Student: What surface of the target does this minibinder cover?

Tutor: A helix and neighbouring loops on a nucleotidyltransferase family protein from Actinomycetes. The structures and binding verdicts here all come from computation, with no measurements behind them.

Student: The target is: MDSAELRRRLAQCGRGELPSLVRELVMDRVPYCFAAEQSLFPKVQAHLGAGLKIDPAGVRLVGSGCVGFSVAPDTFPKPFHSGSDLDFAIVSKELFDTAWHGLLSWGHPRRHTLPGQENQWFGRRKDEIFWGWIDVKYLHFRGLRFVDDLKPLQKLRAAWFDTFQSIGAEFPGTEIAGREVSGRLYRSEEHLIQYQAEGLRKLRYRLAVAREKEASPHGLQ

The starting binder is: GLRRVLRNAGRYSAEEIMRAFDEAGFFEREEGNYEFSKVIARLLRRKGHSVAKIVALQRRLYRASQALRAKDKEEFRRLLRDVIREFVRLMR

Folding the sequences together gives this model.
Amino acid sequence: MDSAELRRRLAQCGRGELPSLVRELVMDRVPYCFAAEQSLFPKVQAHLGAGLKIDPAGVRLVGSGCVGFSVAPDTFPKPFHSGSDLDFAIVSKELFDTAWHGLLSWGHPRRHTLPGQENQWFGRRKDEIFWGWIDVKYLHFRGLRFVDDLKPLQKLRAAWFDTFQSIGAEFPGTEIAGREVSGRLYRSEEHLIQYQAEGLRKLRYRLAVAREKEASPHGLQ
Amino acid sequence: GLRRVLRNAGRYSAEEIMRAFDEAGFFEREEGNYEFSKVIARLLRRKGHSVAKIVALQRRLYRASQALRAKDKEEFRRLLRDVIREFVRLMR
């Protein structure tokens, strides 16, 4: 599907149809950047899966590396290119629940007494967890590095950073080599799909506003 | 800030970059090597360096990361310094 077809599909799509569109664009395909070397993606999944100790099937690619162009409202339809990042989605209930339970065990007893910056940090983590995703980069706050309840989060972070850093070393001479590589953790496939569907809803809204301005050309006078 | 120093790294010595990392506590966080690997990719690609050069430097940084995981701080700092020297050279 190219960007012109996505634009047409979004114009016709009801709210309940966006998850199905996400499945087509992201879930049920070989990612765009692997199209010329389709056997490479299972190897990347195996590598990341081994580093994170998860089922390789839980390793997904999202963003322009998957779709072939940006679906973000601000940059649609910028093509995937040599400078583009790789954005992974890591689906693991086990890793997600490890982070959630560590934050719960530490934060719930302290929820009414946290200093302002710790409280803001904790609040942001609760918001992410509620929606079923975690930015593992932010599972740290200064001064909490050695708190026992949060030790499993530090272990997760260490494995995460090592695993994503190793891609550059492990896959030389491939389409993924020499790129910025990031990941985000999801509790389930459904949480990933709903997150991506919200992104498409925002894009659809922006495109609808743009069409309305073109159809009502007061600025052409 | 540290981001501004890194974007202009070619104007500094490797020692000055090492000091800026130390003052920011950059590698005291577990993410430091990962974040620097991303900076290497972004800035050297923007400078027009080949993918092969970027990957070679990222591999050297990954070896430094392994030394840090093994708690060999002396080896880590030795390897990191070598990576930073090459990064500065490539940013000129």
């Amino acid at each position: 599907m190219d960007s012109a077809e996505l634009r047409r599909r979004l114009a016709q799509c009801g709210r309940g149809e966006l998850p199905s569109l996400v499945r087509e664009l992201v879930m049920d395909r070989v990612p765009y950047c692997f199209a010329a070397e389709q056997s490479l993606f299972p190897k990347v999944q195996a590598h990341l899966g081994a580093g994170l100790k998860i089922d390789p099937a839980g390793v997904r690619l999202v963003g322009s590396g998957c779709v072939g162009f940006s679906v973000a409202p601000d940059t649609f339809p910028k093509p995937f290119h040599s400078g583009s990042d790789l954005d992974f989605a890591i689906v693991s209930k086990e890793l997600f629940d490890t982070a959630w339970h560590g934050l719960l065990s530490w934060g719930h007893p302290r929820r009414h007494t946290l200093p302002g910056q710790e409280n803001q940090w904790f609040g942001r983590r609760k918001d992410e967890i509620f929606w079923g995703w975690i930015d593992v980069k932010y599972l740290h706050f200064r001064g909490l590095r050695f708190v026992d309840d949060l030790k499993p989060l530090q272990k997760l972070r260490a494995a995460w950073f090592d695993t994503f850093q190793s891609i550059g070393a492990e896959f030389p001479g491939t389409e993924i080599a020499g790129r910025e590589v990031s990941g985000r953790l999801y509790r389930s496939e459904e949480h990933l799909i709903q997150y991506q569907a919200e992104g498409l809803r925002k894009l659809r809204y922006r495109l609808a506003v743009a069409r309305e301005k073109e159809a009502s050309p007061h600025g052409l006078q | 800030g540290l981001r501004r120093v890194l974007r202009n790294a070619g104007r500094y010595s490797a020692e000055e970059i090492m000091r800026a990392f130390d003052e920011a506590g950059f590698f005291e966080r577990e993410e430091g090597n990962y974040e620097f690997s991303k900076v290497i990719a972004r800035l050297l690609r923007r400078k027009g360096h080949s993918v092969a050069k970027i990957v070679a430097l990222q591999r050297r940084l990954y070896r430094a990361s392994q030394a840090l995981r093994a708690k060999d701080k002396e080896e880590f700092r030795r390897l990191l310094r070598d990576v930073i020297r090459e990064f500065v050279r490539l940013m000129r």

Each design mutates the best binder so far, the incumbent. Is Arg69→Leu something I'd regret ordering, binding-wise?

Tutor: Probably; predicted binding gets far worse. Arg69, on the binder's fourth helix, packs against the target's Asp162 and forms a salt bridge with it. With leucine, no reliable complex emerges, which suggests this starting binder leans on that charge pair.

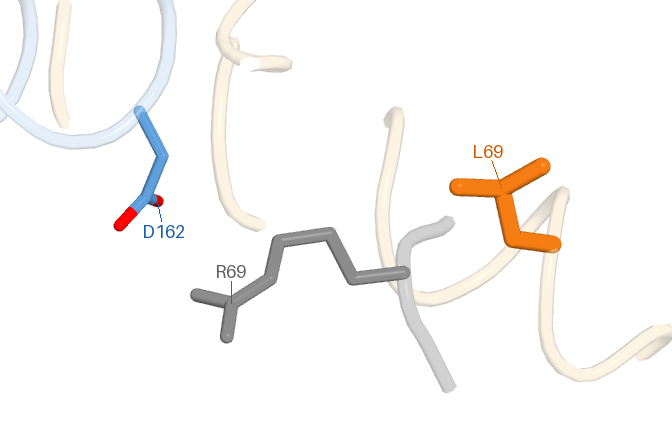
Arg69→Leu overlaid near target Asp162, with the old side chain gray, the new one orange and target residues blue. In every panel, a dashed line is a polar contact in that particular model; the description keeps to bonds found in a majority of the models.

Student: Does the binder bind the target better with Arg60→Gln?

Tutor: No, it's predicted to bind worse. Neither arginine nor glutamine at this fourth-helix position keeps a steady hold on the target, so the contacts don't explain the decline.

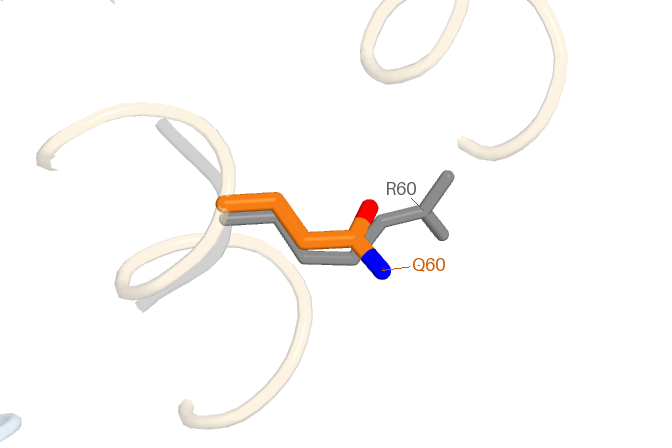
Arg60→Gln, with no target residue close enough to draw.

Student: Does Val51→Ala reduce the binder's affinity for the target?

Tutor: Yes, computed affinity falls sharply. Val51, also on the fourth helix, rests against Ala177 in a target loop. Alanine leaves the binder's placement uncertain, perhaps because a lone methyl group is too small to fill that nonpolar contact.

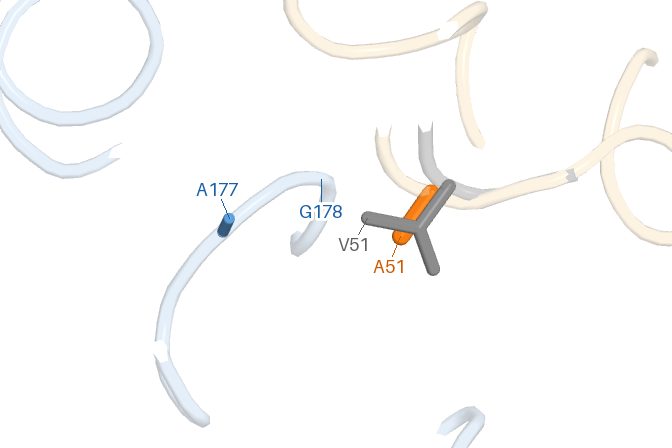
Val51→Ala overlaid near target Ala177 and Gly178.

Student: I only have budget for variants that improve binding. Does Glu28→Asp qualify?

Tutor: It qualifies; predicted binding goes up, and this becomes the incumbent. Glu28, in a binder loop, makes a backbone hydrogen bond to the target's Arg145. Aspartate keeps the charge on a shorter side chain but has no lasting target contact, so the gain has no evident source at the interface.

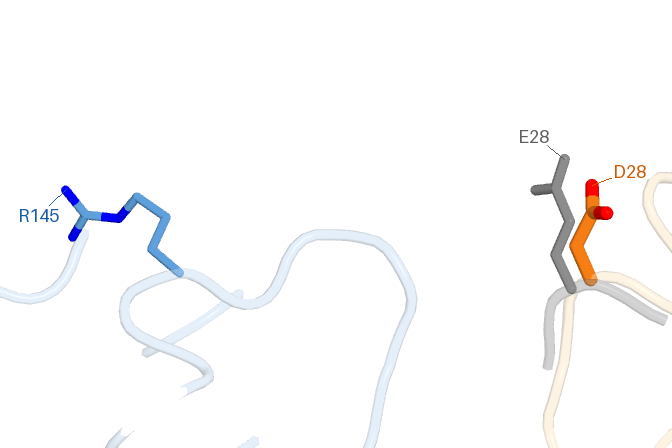
Glu28→Asp with target Arg145.

Student: Does Phe27→Pro reduce binding to the target?

Tutor: No, modelled binding holds, and the incumbent stays. Phe27, in the same loop, has no regular partner, whereas proline leans on the target's His140. Meanwhile the salt bridge to target Arg157 passes from the binder's Glu30 to its Asp28, which may amount to an even trade.

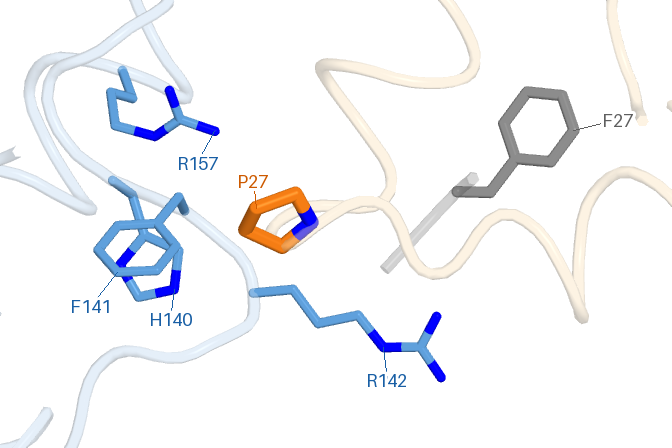
Phe27→Pro in the new pose, with target His140, Phe141, Arg142 and Arg157.

Student: If we introduced Glu30→Lys, should we expect the binder to improve?

Tutor: No, expect a steep decline. In the incumbent, this loop glutamate lies against the target's Arg157 and pairs with its charge. Lysine yields no convincing bound arrangement, plausibly because it turns attraction into repulsion.

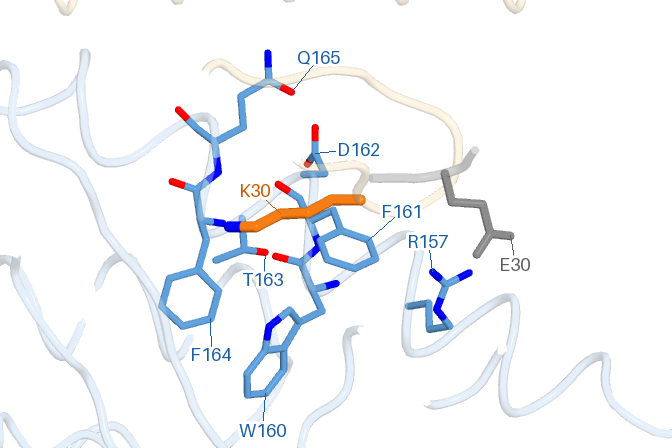
Glu30→Lys overlaid near target Arg157 and Phe161.

Student: Would I regret ordering Lys38→Asp?

Tutor: Probably; predicted binding is much weaker. Lys38, on the binder's third helix, lies along the target's Glu180 and hydrogen-bonds to its Ser182. Aspartate is short and brings negative charge toward an acidic residue, which could be why no dependable complex is found.

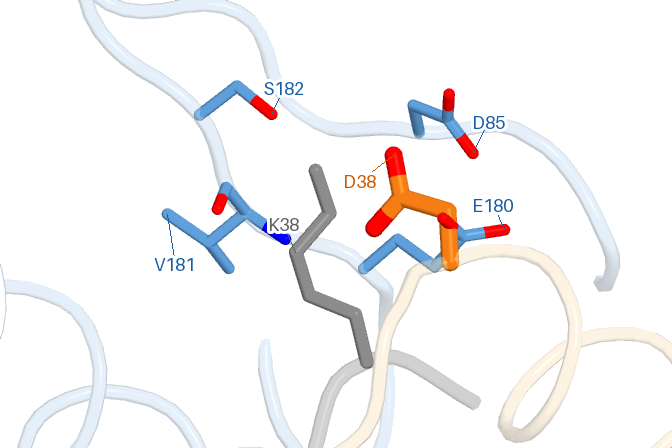
Lys38→Asp overlaid near target Glu180, Val181 and Ser182.

Student: Does the binder bind better with Lys38→Glu?

Tutor: No, far worse in the predictions. Glutamate restores some reach toward target Glu180 and Ser182, yet the binder again has no settled position. Both acids fail, so I infer that the charge is unwelcome, though neither separates that from simply losing lysine.

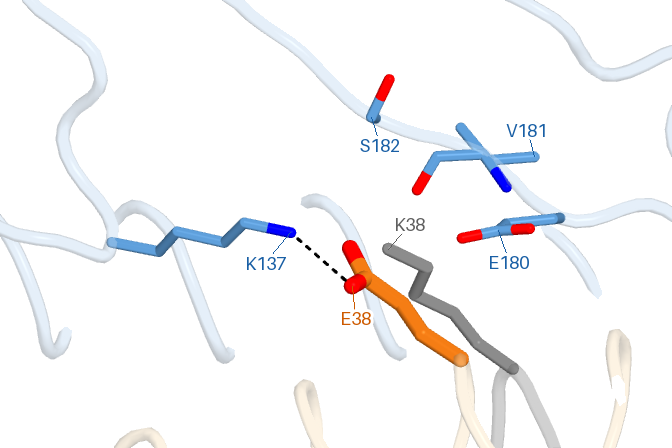
Lys38→Glu with target Lys137, Glu180, Val181 and Ser182.

Student: Does Glu31→His reduce affinity?

Tutor: Yes, predicted affinity decreases. Glu31, on the third helix, forms a salt bridge with the target's Arg157 and packs against its Phe161. Histidine keeps the Phe161 contact, drops the bridge and touches target Lys137. Its ring may sit awkwardly by those basic side chains.

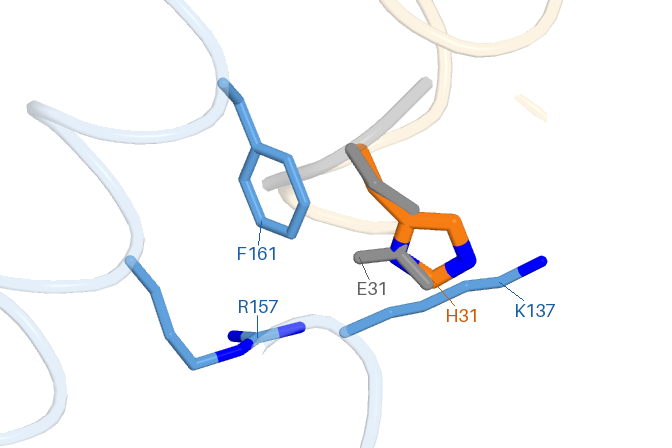
Glu31→His with target Lys137, Arg157 and Phe161.

Student: On my improvements-only budget, does Glu31→Asn qualify?

Tutor: It doesn't; computed binding is flat, so we keep glutamate. Asparagine also gives up the bridge to target Arg157 while staying against Phe161. That bridge therefore looks dispensable, and histidine's trouble more likely comes from its own shape or chemistry.

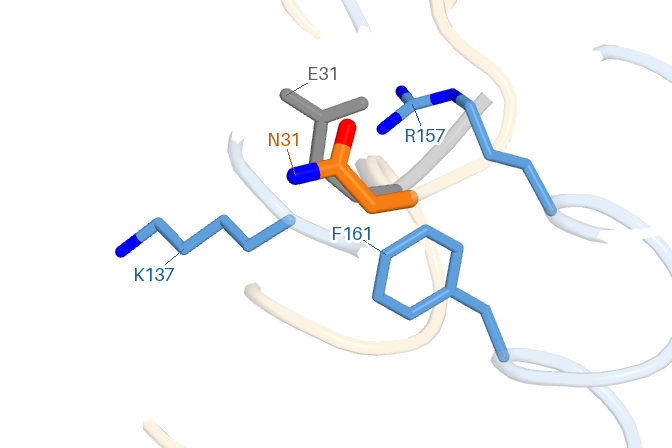
Glu31→Asn with target Lys137, Arg157 and Phe161.

Student: Does Tyr62→Gln reduce binding?

Tutor: Yes, it's predicted to reduce it. From the binder's fourth helix, Tyr62 hydrogen-bonds to Asp162 and covers Asp162, Gln165 and Ser166 on the target helix. Glutamine only grazes Gln165, Ser166, Ala169 and Glu170 there. A flexible amide seems a poor substitute for a broad ring.

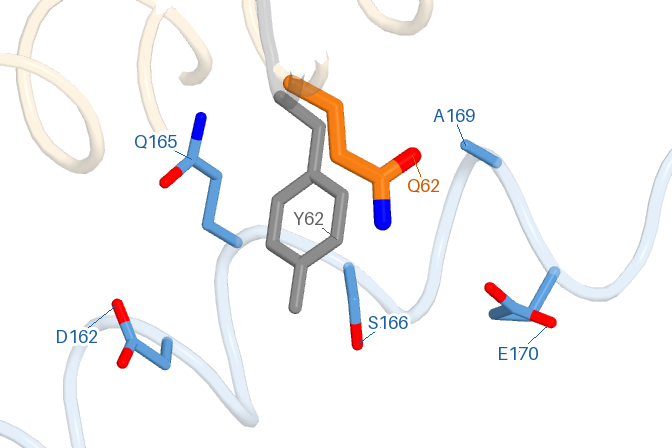
Tyr62→Gln with target Asp162, Gln165, Ser166, Ala169 and Glu170.

Student: If we introduced Glu35→Lys, should we expect improvement?

Tutor: No, expect a large drop. Glu35 reaches from the third helix to form a salt bridge with Lys137 in a target loop. The variant has no trustworthy placement, presumably because it breaks that pair and sets lysine against lysine.

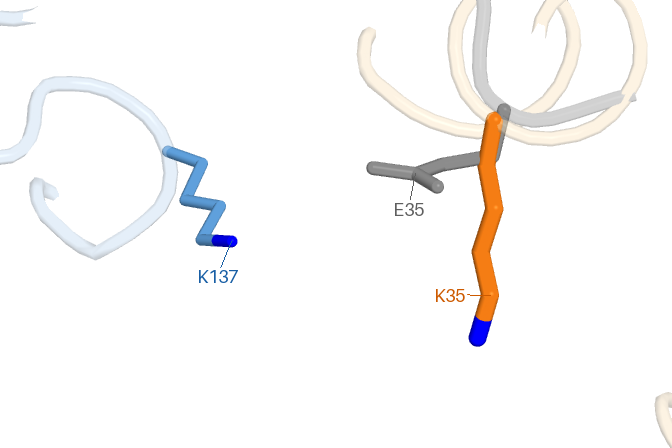
Glu35→Lys with target Lys137.

Student: Is Arg42→Glu an order I'd regret?

Tutor: Probably; modelled binding gets worse. Arg42, on the third helix, packs and pairs its charge with the target's Glu180, while glutamate keeps no stable contact. The binder's Ala41, Arg45 and Ile54 also lose contacts with target Arg179, Ser82 and Gly178, respectively. Losing the pair seems to loosen the whole neighbourhood.

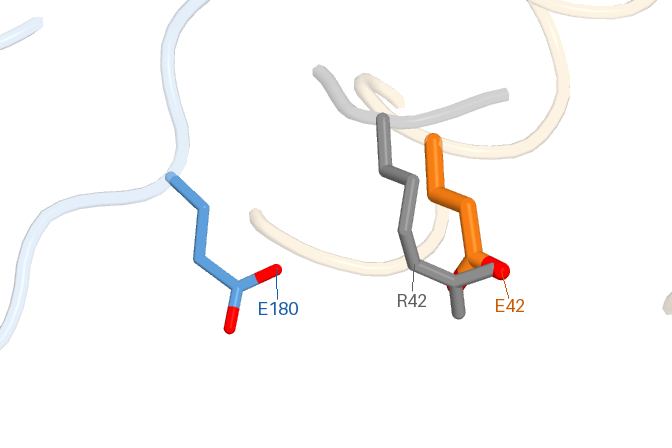
Arg42→Glu with target Glu180.

Student: Does the binder bind better with Tyr34→Trp?

Tutor: Yes, better by prediction, and it joins Asp28 in the new incumbent. Tyr34, on the third helix, packs against the target's Phe161, Phe164 and Gln165, and hydrogen-bonds to Ser182 and the Val181 backbone. Tryptophan keeps all of that except the Ser182 bond, which becomes a packing contact. Its larger ring probably fills this partly aromatic site more fully.

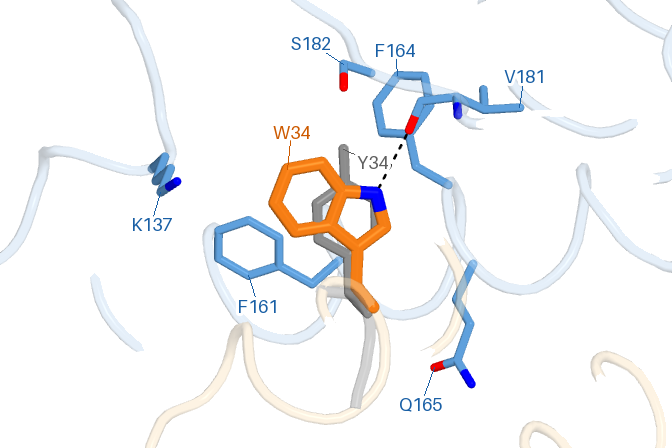
Tyr34→Trp with target Phe161, Phe164, Gln165, Val181 and Ser182.

Student: Does Arg42→Ala reduce affinity?

Tutor: Yes, predicted affinity plunges. Alanine cannot make the salt bridge to target Glu180, and no credible complex results. It adds no negative charge, so losing arginine appears costly in itself. The incumbent differs from the one that received glutamate, so I wouldn't rank the two substitutions.

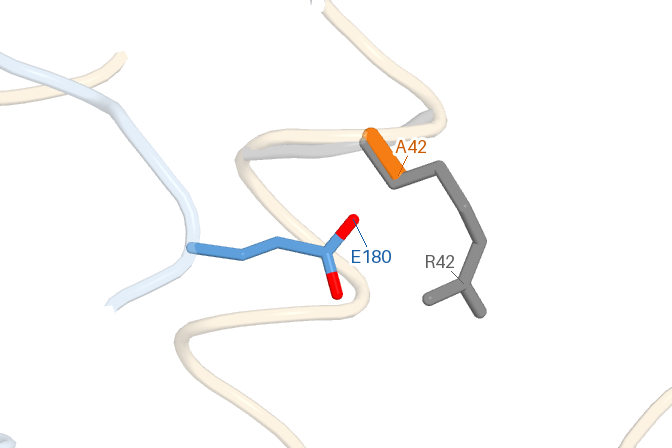
Arg42→Ala overlaid near target Glu180.

Student: Does Tyr62→His earn a place in my budget?

Tutor: It doesn't; computed binding goes down. Histidine preserves the hydrogen bond to target Asp162 and the packing against Gln165 and Ser166, but no longer packs against Asp162. Together with glutamine, this suggests that tyrosine's breadth matters beyond its hydrogen bond.

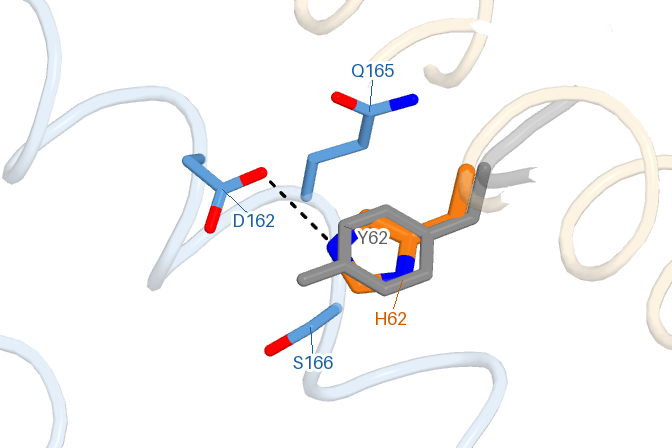
Tyr62→His with target Asp162, Gln165 and Ser166.

Student: Does Arg69→Leu reduce binding now that the incumbent carries Glu28→Asp/Tyr34→Trp?

Tutor: No, predicted binding holds, though without a gain we keep arginine. Leucine loses the salt bridge but still packs against target Asp162, and the binder's Gln66 picks up a hydrogen bond to that aspartate. This may compensate, or the improved binder may simply depend less on the bridge. The same mutation can fare very differently in a different background.

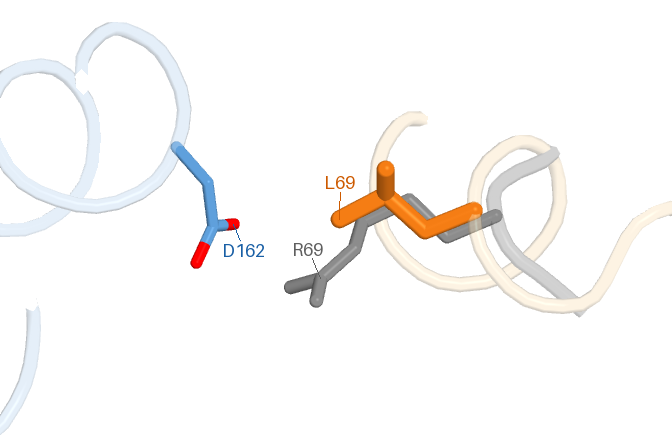
Arg69→Leu with target Asp162.

Student: If we introduced Glu35→Asp, should we expect the binder to improve?

Tutor: No, expect a severe decline. Aspartate keeps the charge that pairs with target Lys137, yet the binder's position becomes doubtful. Being one methylene shorter, it may not reach. With the lysine result, that suggests both charge and length matter here.

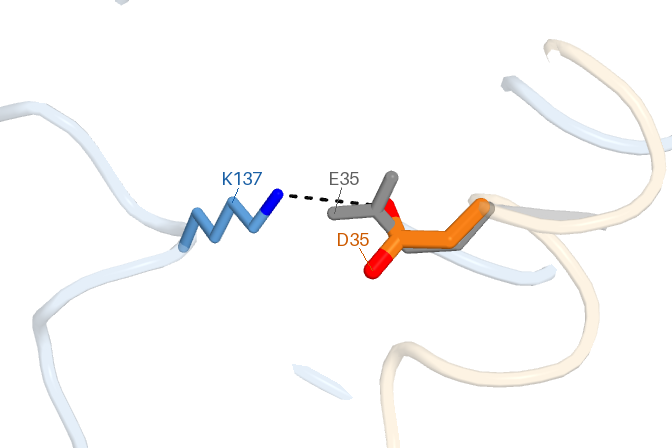
Glu35→Asp with target Lys137.

Student: Which design comes out best overall?

Tutor: Glu28→Asp/Tyr34→Trp, which has a confidently modelled interface and is predicted to bind far better than the start. Its sequence is: GLRRVLRNAGRYSAEEIMRAFDEAGFFDREEGNWEFSKVIARLLRRKGHSVAKIVALQRRLYRASQALRAKDKEEFRRLLRDVIREFVRLMR

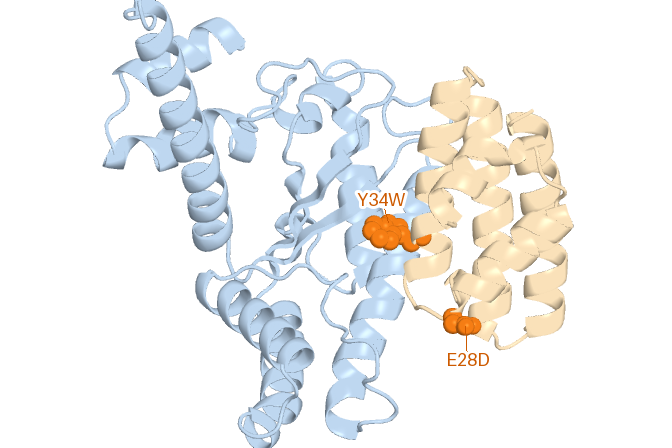
The final complex, with the target pale blue, the binder pale orange and the mutated side chains as orange spheres.

Student: So what does this target want from a binder?

Tutor: The predictions favor large aromatic side chains against its helix: tryptophan at binder position 34, beside target Phe161 and Phe164, and tyrosine at 62, across target Asp162, Gln165 and Ser166. They also favor matched charges, with the binder's Glu30 facing Arg157, its Glu35 facing Lys137, and its Lys38 and Arg42 facing Glu180. Binder Val51 seems to need its nonpolar bulk against target Ala177.

Binder Asp28 and Arg60 are preferred for reasons the contacts leave open. Position 31 tolerates asparagine but suffers with histidine, and 69 tolerates leucine only in the improved binder. Above all, the predictions advise against reversing charges at 30, 35, 38 and 42, or shrinking the side chains at 35, 42, 51 and 62.